# Mutating a minibinder against the phosphocarrier protein HPr

The target is the phosphocarrier protein HPr from Hyphomicrobiales.

Target sequence: MTSGLRIEKQEPEPLPEPSKVNCQTEVEVKHGVGLHARPSVTFTRLAKSFPCSIEIAVNGSDVWLNGKSIIKIMGARIRKGSILRIRANGILAEEAIRALKELIERNFDEEKKHGRTA

Starting binder sequence: SFPFNFDENSPNYRRLAREFEDAVDAVAAAAEAGDGDDDDDEIDRRLQRAFDRFRRQLLRSQSQ

Predicted structure:
């Protein structure tokens, strides 16, 4: 990797701030039965496609779980109505946050993928 | 939250975790190749069974 990647030296800021390199969002799990097995896999696979670090905190918890770990995500038992805070730090952090939030808001494309019985 | 306490650095945890993650990757790959509508519940069931096996093996290793 070349030095000077945007995440590494975008600005002489010594701490992770939520403004640029350290992005954070909040999203509610409104649909389905929550992040059961399949949605959890979909989430972690998408998260793994980004080079940045990605973490989640559930329902105001102070514990940030590795968002790329299927074990952590499935073990968290994220239910319908849960509020997820998602933060990312590094290359493509804003894109990762947006993609993960959209995935959750679309209920992991389950309705589209299922195609309805029509 | 997850109902048991485990050491993520232990050889048992790392081995079992890798086996589970490999199983997840295999199920996901098969789903992409097949892409059948009727398989959504089956895919979820396979993943849940793999996770339950992982949990059981991990708990057994801690309880002994």
């Amino acid at each position: 990797m070349t030095s000077g990647l945007r995440i590494e030296k975008q600005e002489p800021e010594p701490l992770p701030e939520p403004s640029k390199v350290n992005c954070q969002t909040e999203v509610e799990v409104k649909h389905g039965v929550g992040l059961h097995a399949r949605p959890s896999v979909t989430f972690t696979r998408l998260a793994k496609s980004f080079p940045c670090s990605i973490e989640i905190a559930v329902n105001g918890s102070d514990v940030w779980l590795n968002g790329k770990s299927i074990i952590k995500i499935m073990g968290a038992r994220i239910r319908k109505g849960s509020i997820l805070r998602i933060r990312a730090n590094g290359i493509l952090a804003e894109e990762a946050i947006r993609a993960l939030k959209e995935l959750i808001e679309r209920n992991f494309d389950e309705e589209k993928k299922h195609g309805r019985t029509a | 939250s997850f109902p048991f306490n485990f050491d993520e650095n232990s050889p048992n945890y790392r081995r079992l975790a890798r086996e589970f993650e490999d199983a997840v990757d295999a199920v996901a790959a098969a789903a992409e190749a097949g892409d059948g509508d009727d398989d959504d519940d089956e895919i979820d069931r396979r993943l849940q069974r793999a996770f339950d096996r992982f949990r059981r093996q991990l708990l057994r290793s801690q309880s002994q």

All structures and binding effects here are computed predictions that experiments would still have to confirm.

## 1. Positions 20 and 21

By the run's predictions, aspartate in place of both Phe20 and Glu21 in the binder appears to compromise binding severely. In the parent sequence, both sit on the first helix against HPr Ile70, and Phe20 also covers HPr Ile71. The variant cannot be placed reliably, plausibly because short, charged side chains make poor partners for isoleucines. The starting design remains the parent.

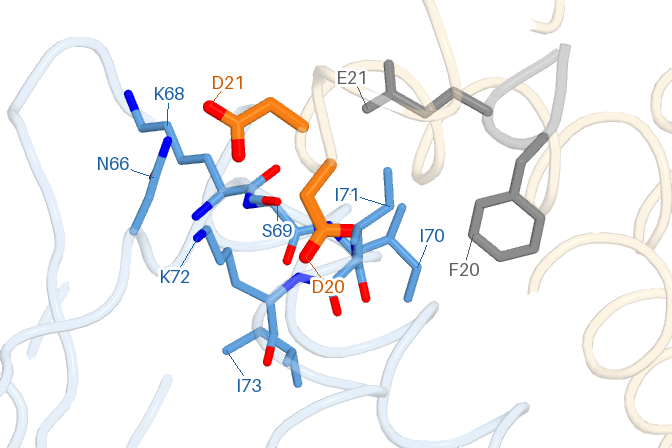
Aspartates in place of Phe20 and Glu21, overlaid on the parent's pose near HPr Ile70 and Ile71, with old side chains gray, new ones orange and target residues blue. Only one of the repeated predictions is pictured each time, with dashes for its possible hydrogen bonds; the text counts only contacts that most of the models share.

## 2. Positions 3, 47 and 50

In our computational screen, phenylalanine in place of Pro3, valine in place of Leu47 and serine in place of Ala50 are together predicted to strengthen binding. On the second helix, Leu47 lies against HPr Ala37, Arg38 and Val41; the smaller valine trades Arg38 for Met74, giving it wholly nonpolar partners. The binder's Phe3 grazes HPr Ile71 and Gly75, while Ser50 makes no lasting contact.

Elsewhere, binder Asp44 now rests on HPr Arg38, and binder Arg55 approaches the like-charged HPr Arg77. Valine may fit better, but no mutation can be credited alone. All three enter the parent sequence.

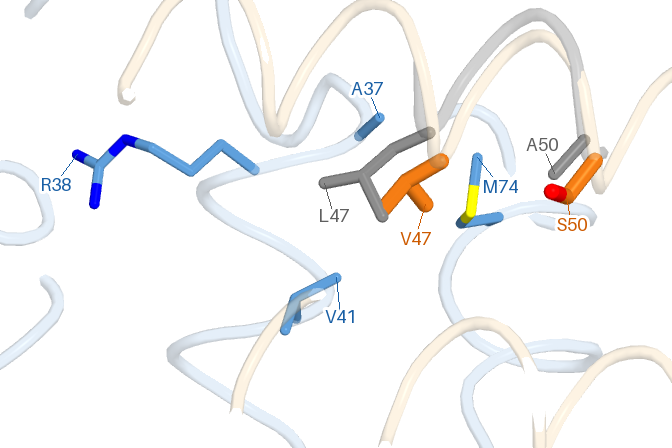
Valine in place of Leu47 and serine in place of Ala50, with HPr Ala37, Arg38, Val41 and Met74.

## 3. Positions 40, 47 and 51

The design with tyrosine in place of Asp40, phenylalanine in place of Val47 and tyrosine in place of Phe51 looks like a worse predicted binder than the parent sequence. Tyr40 keeps HPr Arg38, reaches its His114 and hydrogen-bonds to its Glu110, while Tyr51 bonds to the backbone of HPr Gly75. Phe47 gives up HPr Met74 for Arg38, as leucine had it. The added bonds may not repay poorer nonpolar packing, and the mutations are dropped.

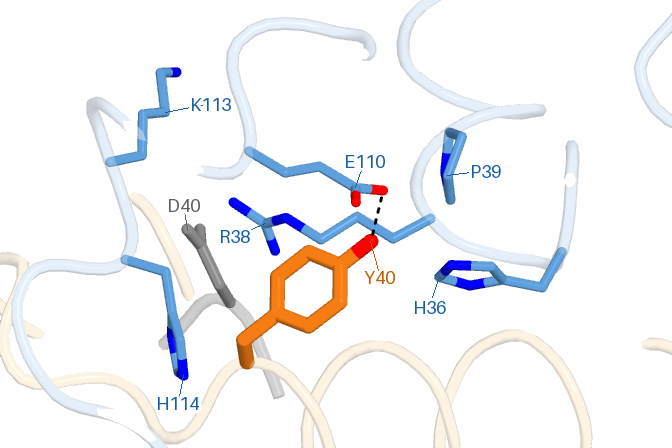
Tyrosine in place of Asp40, with HPr Arg38, Glu110 and His114.

## 4. Positions 25, 44 and 47

Valine in place of Asp25, glycine in place of Asp44 and leucine in place of Val47 are expected to make the design bind HPr less well. Asp44 hydrogen-bonds to HPr His36 and to the target backbone at Ala37 and Arg38; glycine, lacking a side chain, loses those bonds. Leu47 lets go of HPr Met74, although binder Phe20 picks it up, and Val25 loses a faint contact with HPr Arg45. The missing bonds are a likely cost, and the parent stands.

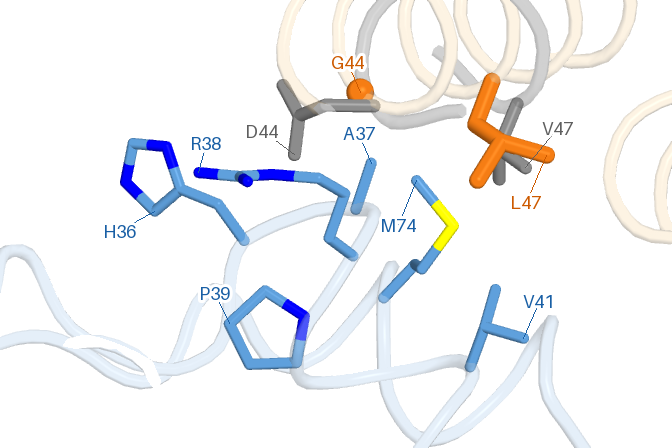
Leucine in place of Val47 and glycine in place of Asp44, with HPr His36, Ala37, Arg38 and Met74.

## 5. Positions 2, 3 and 40

As modelled, tyrosine in place of Phe2, arginine in place of Phe3 and glutamate in place of Asp40 appear to be neutral. The binder's N-terminal loop loses its packing against HPr Arg77 and its light touch on HPr Ile71 and Gly75, suggesting these contribute little. Glu40 lies against HPr Arg38 as aspartate does. The parent sequence is kept.

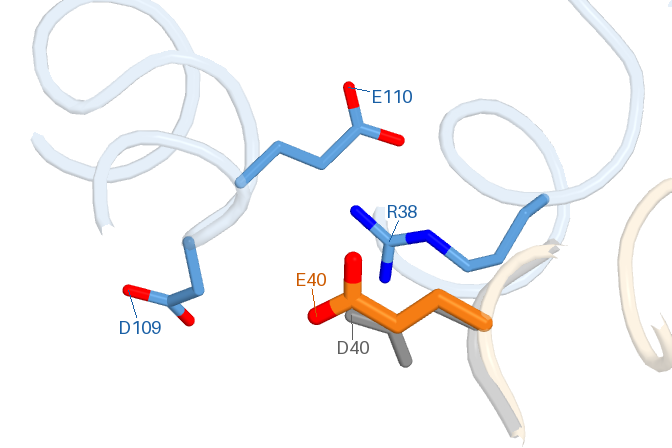
Glutamate in place of Asp40 near HPr Arg38, Asp109 and Glu110, with the old binder overlaid on the new pose.

## 6. Positions 24, 44 and 54

In our screen, isoleucine in place of Val24, phenylalanine in place of Asp44 and isoleucine in place of Phe54 are predicted to weaken binding greatly. In the parent, Val24 meets HPr Val41 and Phe54 meets HPr Ile71. A phenyl ring cannot supply Asp44's hydrogen bonds, but without a trustworthy model of this complex the cause stays open. None is retained.

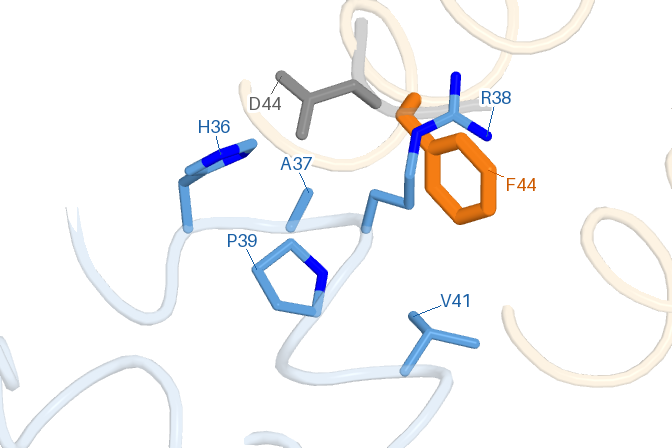
Phenylalanine in place of Asp44, with HPr His36, Ala37 and Arg38.

## 7. Positions 2, 20 and 40

The variant with tyrosine in place of both Phe2 and Phe20, plus valine in place of Asp40, is modelled as a worse binder than the parent sequence. Tyr20 holds HPr Ile71 but loses Ile70, and Tyr2 leaves HPr Arg77 and only brushes Gly75. Val40 still meets HPr Arg38, without a complementary charge. Either that or a hydroxyl beside the isoleucines could be costly, and the design is set aside.

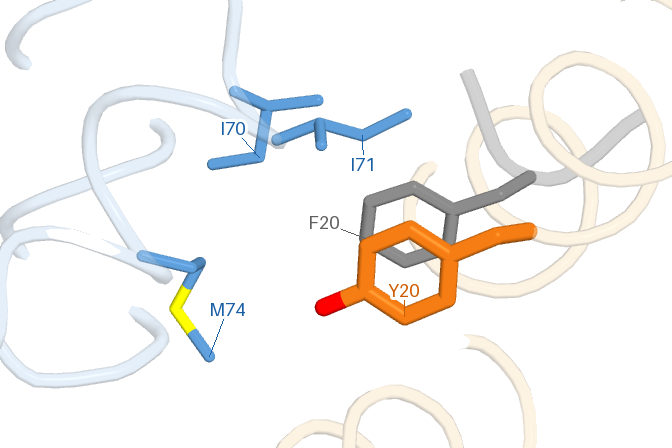
Tyrosine in place of Phe20, with HPr Ile70, Ile71 and Met74.

## 8. Positions 40, 44 and 51

Tryptophan in place of both Asp40 and Asp44, with leucine in place of Phe51, makes the computed binding far worse. The two acids normally sit against HPr Arg38, and Phe51 covers HPr Met74 and Gly75. No dependable arrangement emerges, perhaps because two bulky rings suit this polar patch badly. The parent is unchanged.

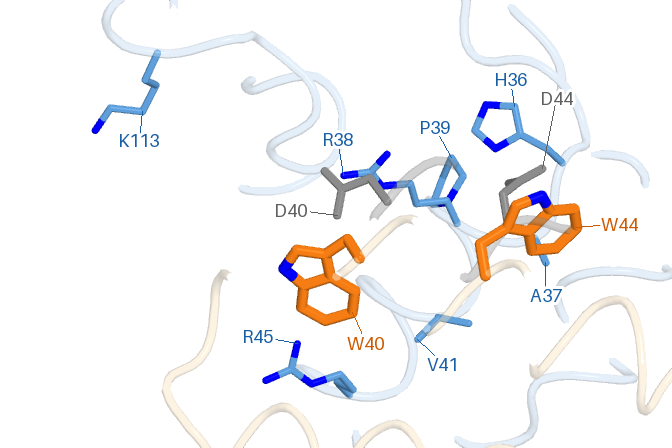
Tryptophans in place of Asp44 and Asp40, with HPr His36, Ala37, Arg38 and Pro39.

## 9. Positions 28 and 37

By the predictions, threonine in place of Ala28 and glycine in place of Asp37 appear to be neutral. Ala28, on the first helix, rests against HPr Arg45, whereas threonine only skims that residue and HPr Val41. Binder position 37 lies in a loop and has no regular partner either way. Neither mutation is carried forward.

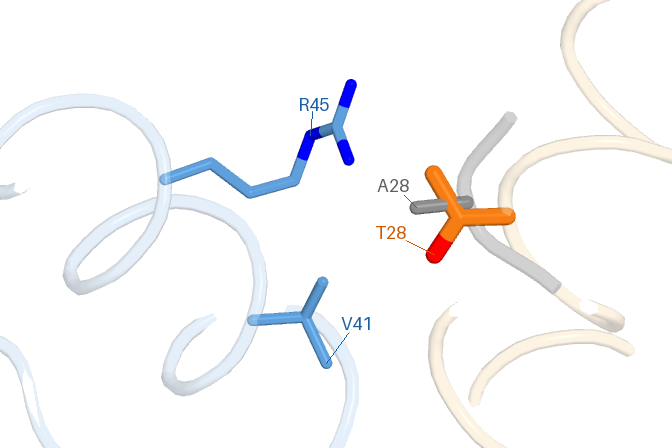
Threonine in place of Ala28, with HPr Val41 and Arg45.

## 10. Positions 1, 3 and 44

Leucine in place of Ser1, isoleucine in place of Phe3 and asparagine in place of Asp44 are predicted to weaken binding. Asn44 keeps hydrogen bonds to HPr His36 and the Arg38 backbone but loses the one to the Ala37 backbone. Leu1 makes no stable contact, while Ile3 settles on HPr Ile71 and binder Phe2 on HPr Gly75. The lost bond may outweigh that extra packing, though it is not tested alone. The parent stays.

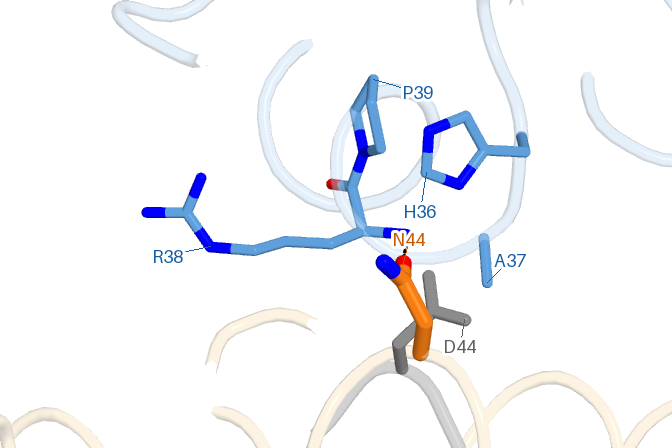
Asparagine in place of Asp44, with HPr His36, Ala37 and Arg38.

## 11. Positions 1, 37 and 41

With asparagine in place of Ser1, glycine in place of Asp37 and alanine in place of Asp41, the modelled binder looks neither better nor worse than the parent sequence. Ser1 only brushes HPr Gly75 and Ala76, and neither the two aspartates nor any replacement engages the target consistently. Little changes at the interface, and the parent is retained.

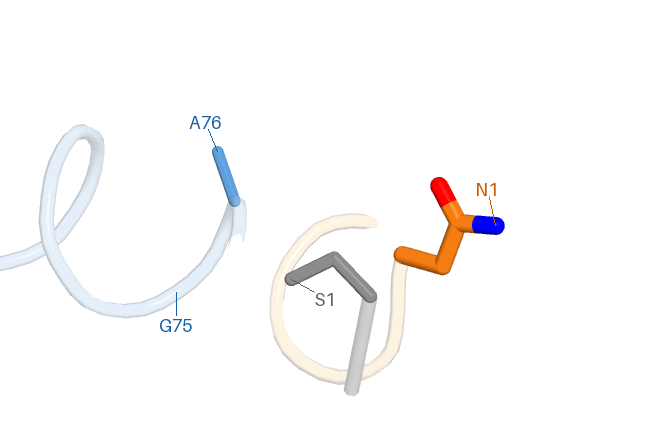
Asparagine in place of Ser1, with HPr Gly75 and Ala76.

## 12. Positions 20 and 51

Tyrosine in place of both Phe20 and Phe51 is expected to make the design bind far worse. Tyr20 still covers HPr Ile70 and Ile71, and Tyr51 keeps HPr Met74 while hydrogen-bonding to the Gly75 backbone. Binder Val47, however, loses HPr Met74. These modest shifts hardly explain so large a drop; the cost of taking hydroxyls out of water into a nonpolar interface may. Both mutations are discarded.

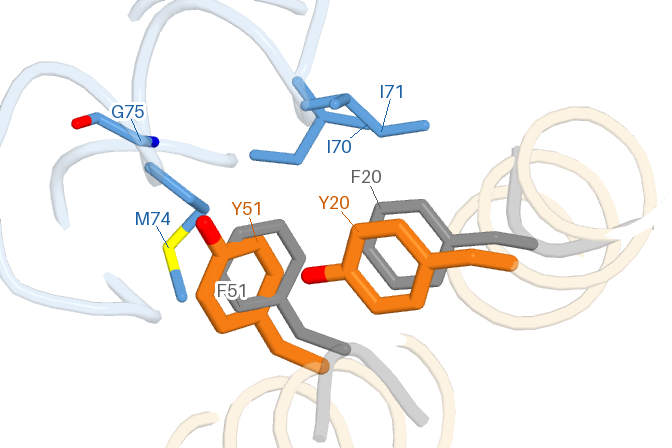
Tyrosines in place of Phe20 and Phe51, with HPr Ile70, Ile71, Met74 and Gly75.

## 13. Positions 4 and 28

In the calculations, aspartate in place of Phe4 and valine in place of Ala28 appear to boost binding. Val28 rests on HPr Arg45 as alanine does, and may offer the arginine's aliphatic stem more nonpolar surface than alanine or threonine. Position 4 has no persistent target contact before or after, but binder Arg55 is no longer close to HPr Arg77, which could relieve repulsion. The contributions cannot be separated, and both mutations join the parent sequence.

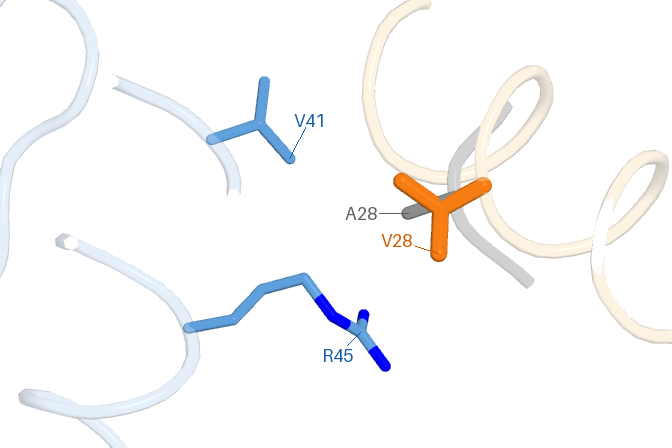
Valine in place of Ala28, with HPr Val41 and Arg45.

## 14. Positions 13 and 21

In our screen, phenylalanine in place of Tyr13 and tryptophan in place of Glu21 are predicted to weaken binding sharply. In the parent, both first-helix residues lightly touch HPr Ile71, and Glu21 also grazes HPr Ile70. The variant has no convincing docked structure, and such slight contacts do not explain why. It goes no further.

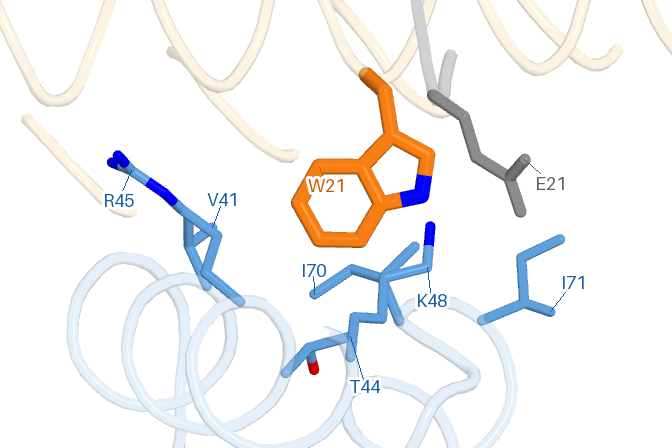
Tryptophan in place of Glu21, with HPr Thr44, Lys48, Ile70 and Ile71.

## 15. Positions 20, 47 and 51

The design with tryptophan in place of Phe20, glutamine in place of Val47 and tyrosine in place of Phe51 looks like a far worse predicted binder than the parent sequence. The original trio covers HPr Ala37, Val41, Ile70, Ile71 and Met74. Every replacement is larger and more polar, which probably disrupts this hydrophobic center, although the variant's placement is too uncertain to tell. The parent stands.

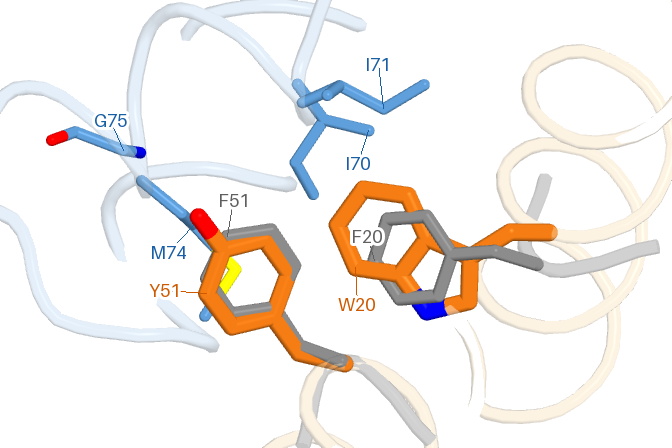
Tyrosine in place of Phe51 and tryptophan in place of Phe20, with HPr Ile70, Ile71, Met74 and Gly75.

## 16. Positions 8 and 48

Isoleucine in place of Glu8 and asparagine in place of Gln48 make the computed binding much worse. From its loop, Glu8 forms a salt bridge with HPr Lys72; isoleucine offers no substitute, and binder Phe3 also comes off HPr Gly75. Asn48 skims HPr Ala37 and Met74 just as glutamine does, so the lost ion pair is the likelier cause. Neither is kept.

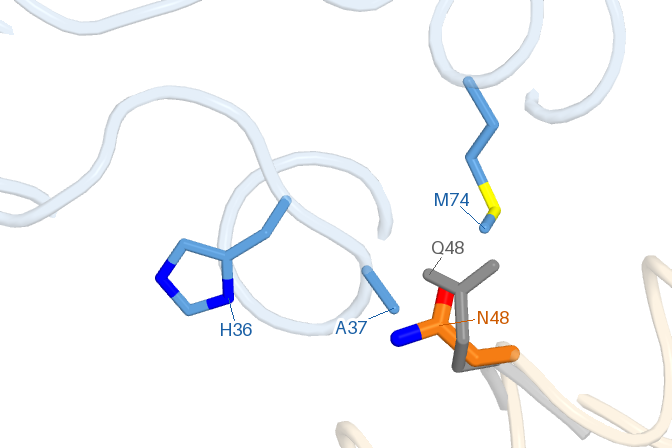
Asparagine in place of Gln48, with HPr His36, Ala37 and Met74.

## 17. Positions 20, 21 and 40

As modelled, serine in place of Phe20, tyrosine in place of Glu21 and glutamate in place of Asp40 appear to compromise binding severely. No reliable complex is available to inspect. Glutamate preserves the charge that pairs with HPr Arg38, so suspicion falls on the first helix, where serine seems too small and polar to cover HPr Ile70 and Ile71. The parent is unchanged.

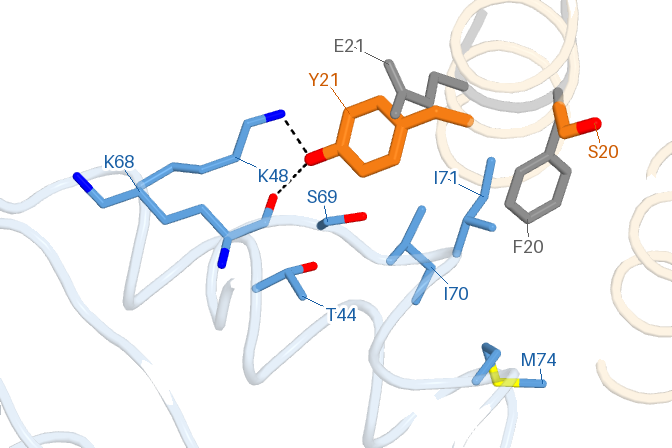
Tyrosine in place of Glu21 and serine in place of Phe20, with HPr Ile70, Ile71 and Met74.

## 18. Positions 21 and 40

Phenylalanine in place of Glu21 and glutamate in place of Asp40 are predicted to weaken binding greatly. Phe21 actually lies more fully against HPr Ile70 and Ile71. Glu40 keeps the salt bridge to HPr Arg38 and adds one to Lys113, but approaches the target's like-charged Glu110. These contacts do not readily explain the loss. Since Glu40 also appears in a neutral design, the change at 21 is more suspect. Both are dropped.

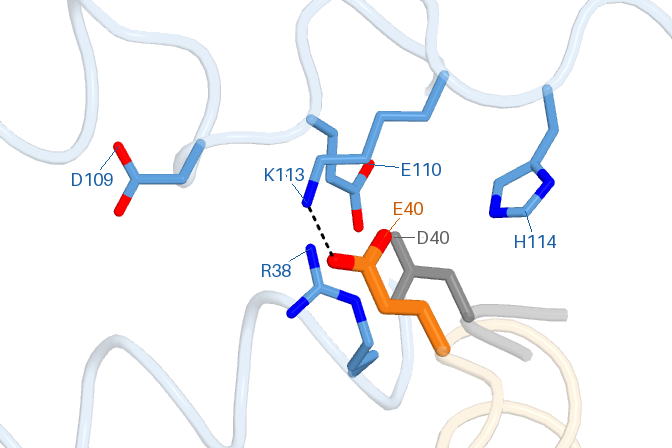
Glutamate in place of Asp40, with HPr Arg38, Glu110 and Lys113.

## 19. Positions 19, 44 and 61

With glutamine in place of both Glu19 and Asp44, and alanine in place of Ser61, predicted binding looks no better or worse than the parent's. Gln44 retains both backbone hydrogen bonds to HPr Ala37 and Arg38 and also leans on HPr His36. Binder positions 19 and 61 have no regular target partner. This suggests that the paired bonds matter more than the charge at 44. The parent sequence is kept.

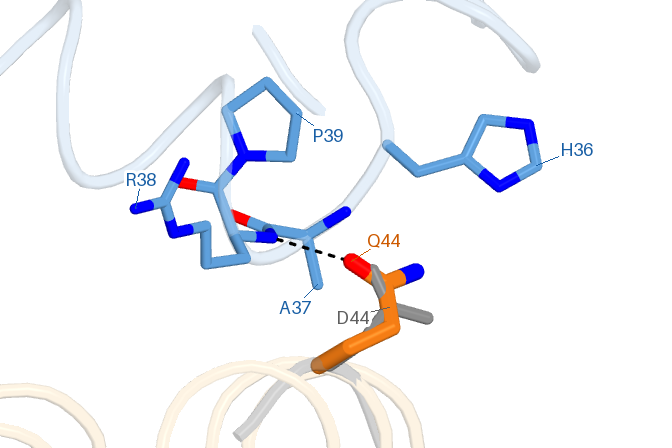
Glutamine in place of Asp44, with HPr His36, Ala37 and Arg38.

## What HPr wants from a binder

The best overall is design 13, which carries Phe3, Asp4, Val28, Val47 and Ser50. It has a confidently modelled interface and is predicted to bind better than the start.

Final sequence: SFFDNFDENSPNYRRLAREFEDAVDAVVAAAEAGDGDDDDDEIDRRVQRSFDRFRRQLLRSQSQ

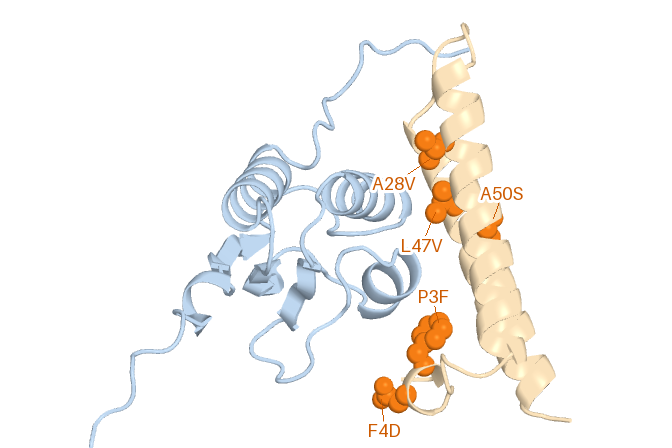
The final complex, with HPr pale blue, the binder pale orange and side chains that differ from the start as orange spheres.

The predictions favor a hydrophobic center, with binder Phe20 on HPr Ile70 and Ile71, Phe54 on HPr Ile71, and Phe51 on HPr Met74. Compact aliphatic residues complete it: Val47 against HPr Ala37, Val41 and Met74, Val24 against HPr Val41, and Val28 against HPr Arg45. Binder Ile43 lies along HPr Arg38.

They also favor a side chain at binder position 44, aspartate or glutamine, that hydrogen-bonds to the backbone of both Ala37 and Arg38 at the start of an HPr helix. Around the center, binder Glu8, Glu32 and Asp40 pair with HPr Lys72, Arg45 and Arg38 respectively, although Glu32, like Ile43, is never varied.

Because mutations come in groups, the warnings are inferences. The predictions disfavor polar groups at binder positions 20 and 51, even a tyrosine hydroxyl, as well as aromatics at 21, residues larger than valine at 47, and loss of the acid at 8 or either backbone bond from 44. Extra contacts alone do not ensure better predicted binding.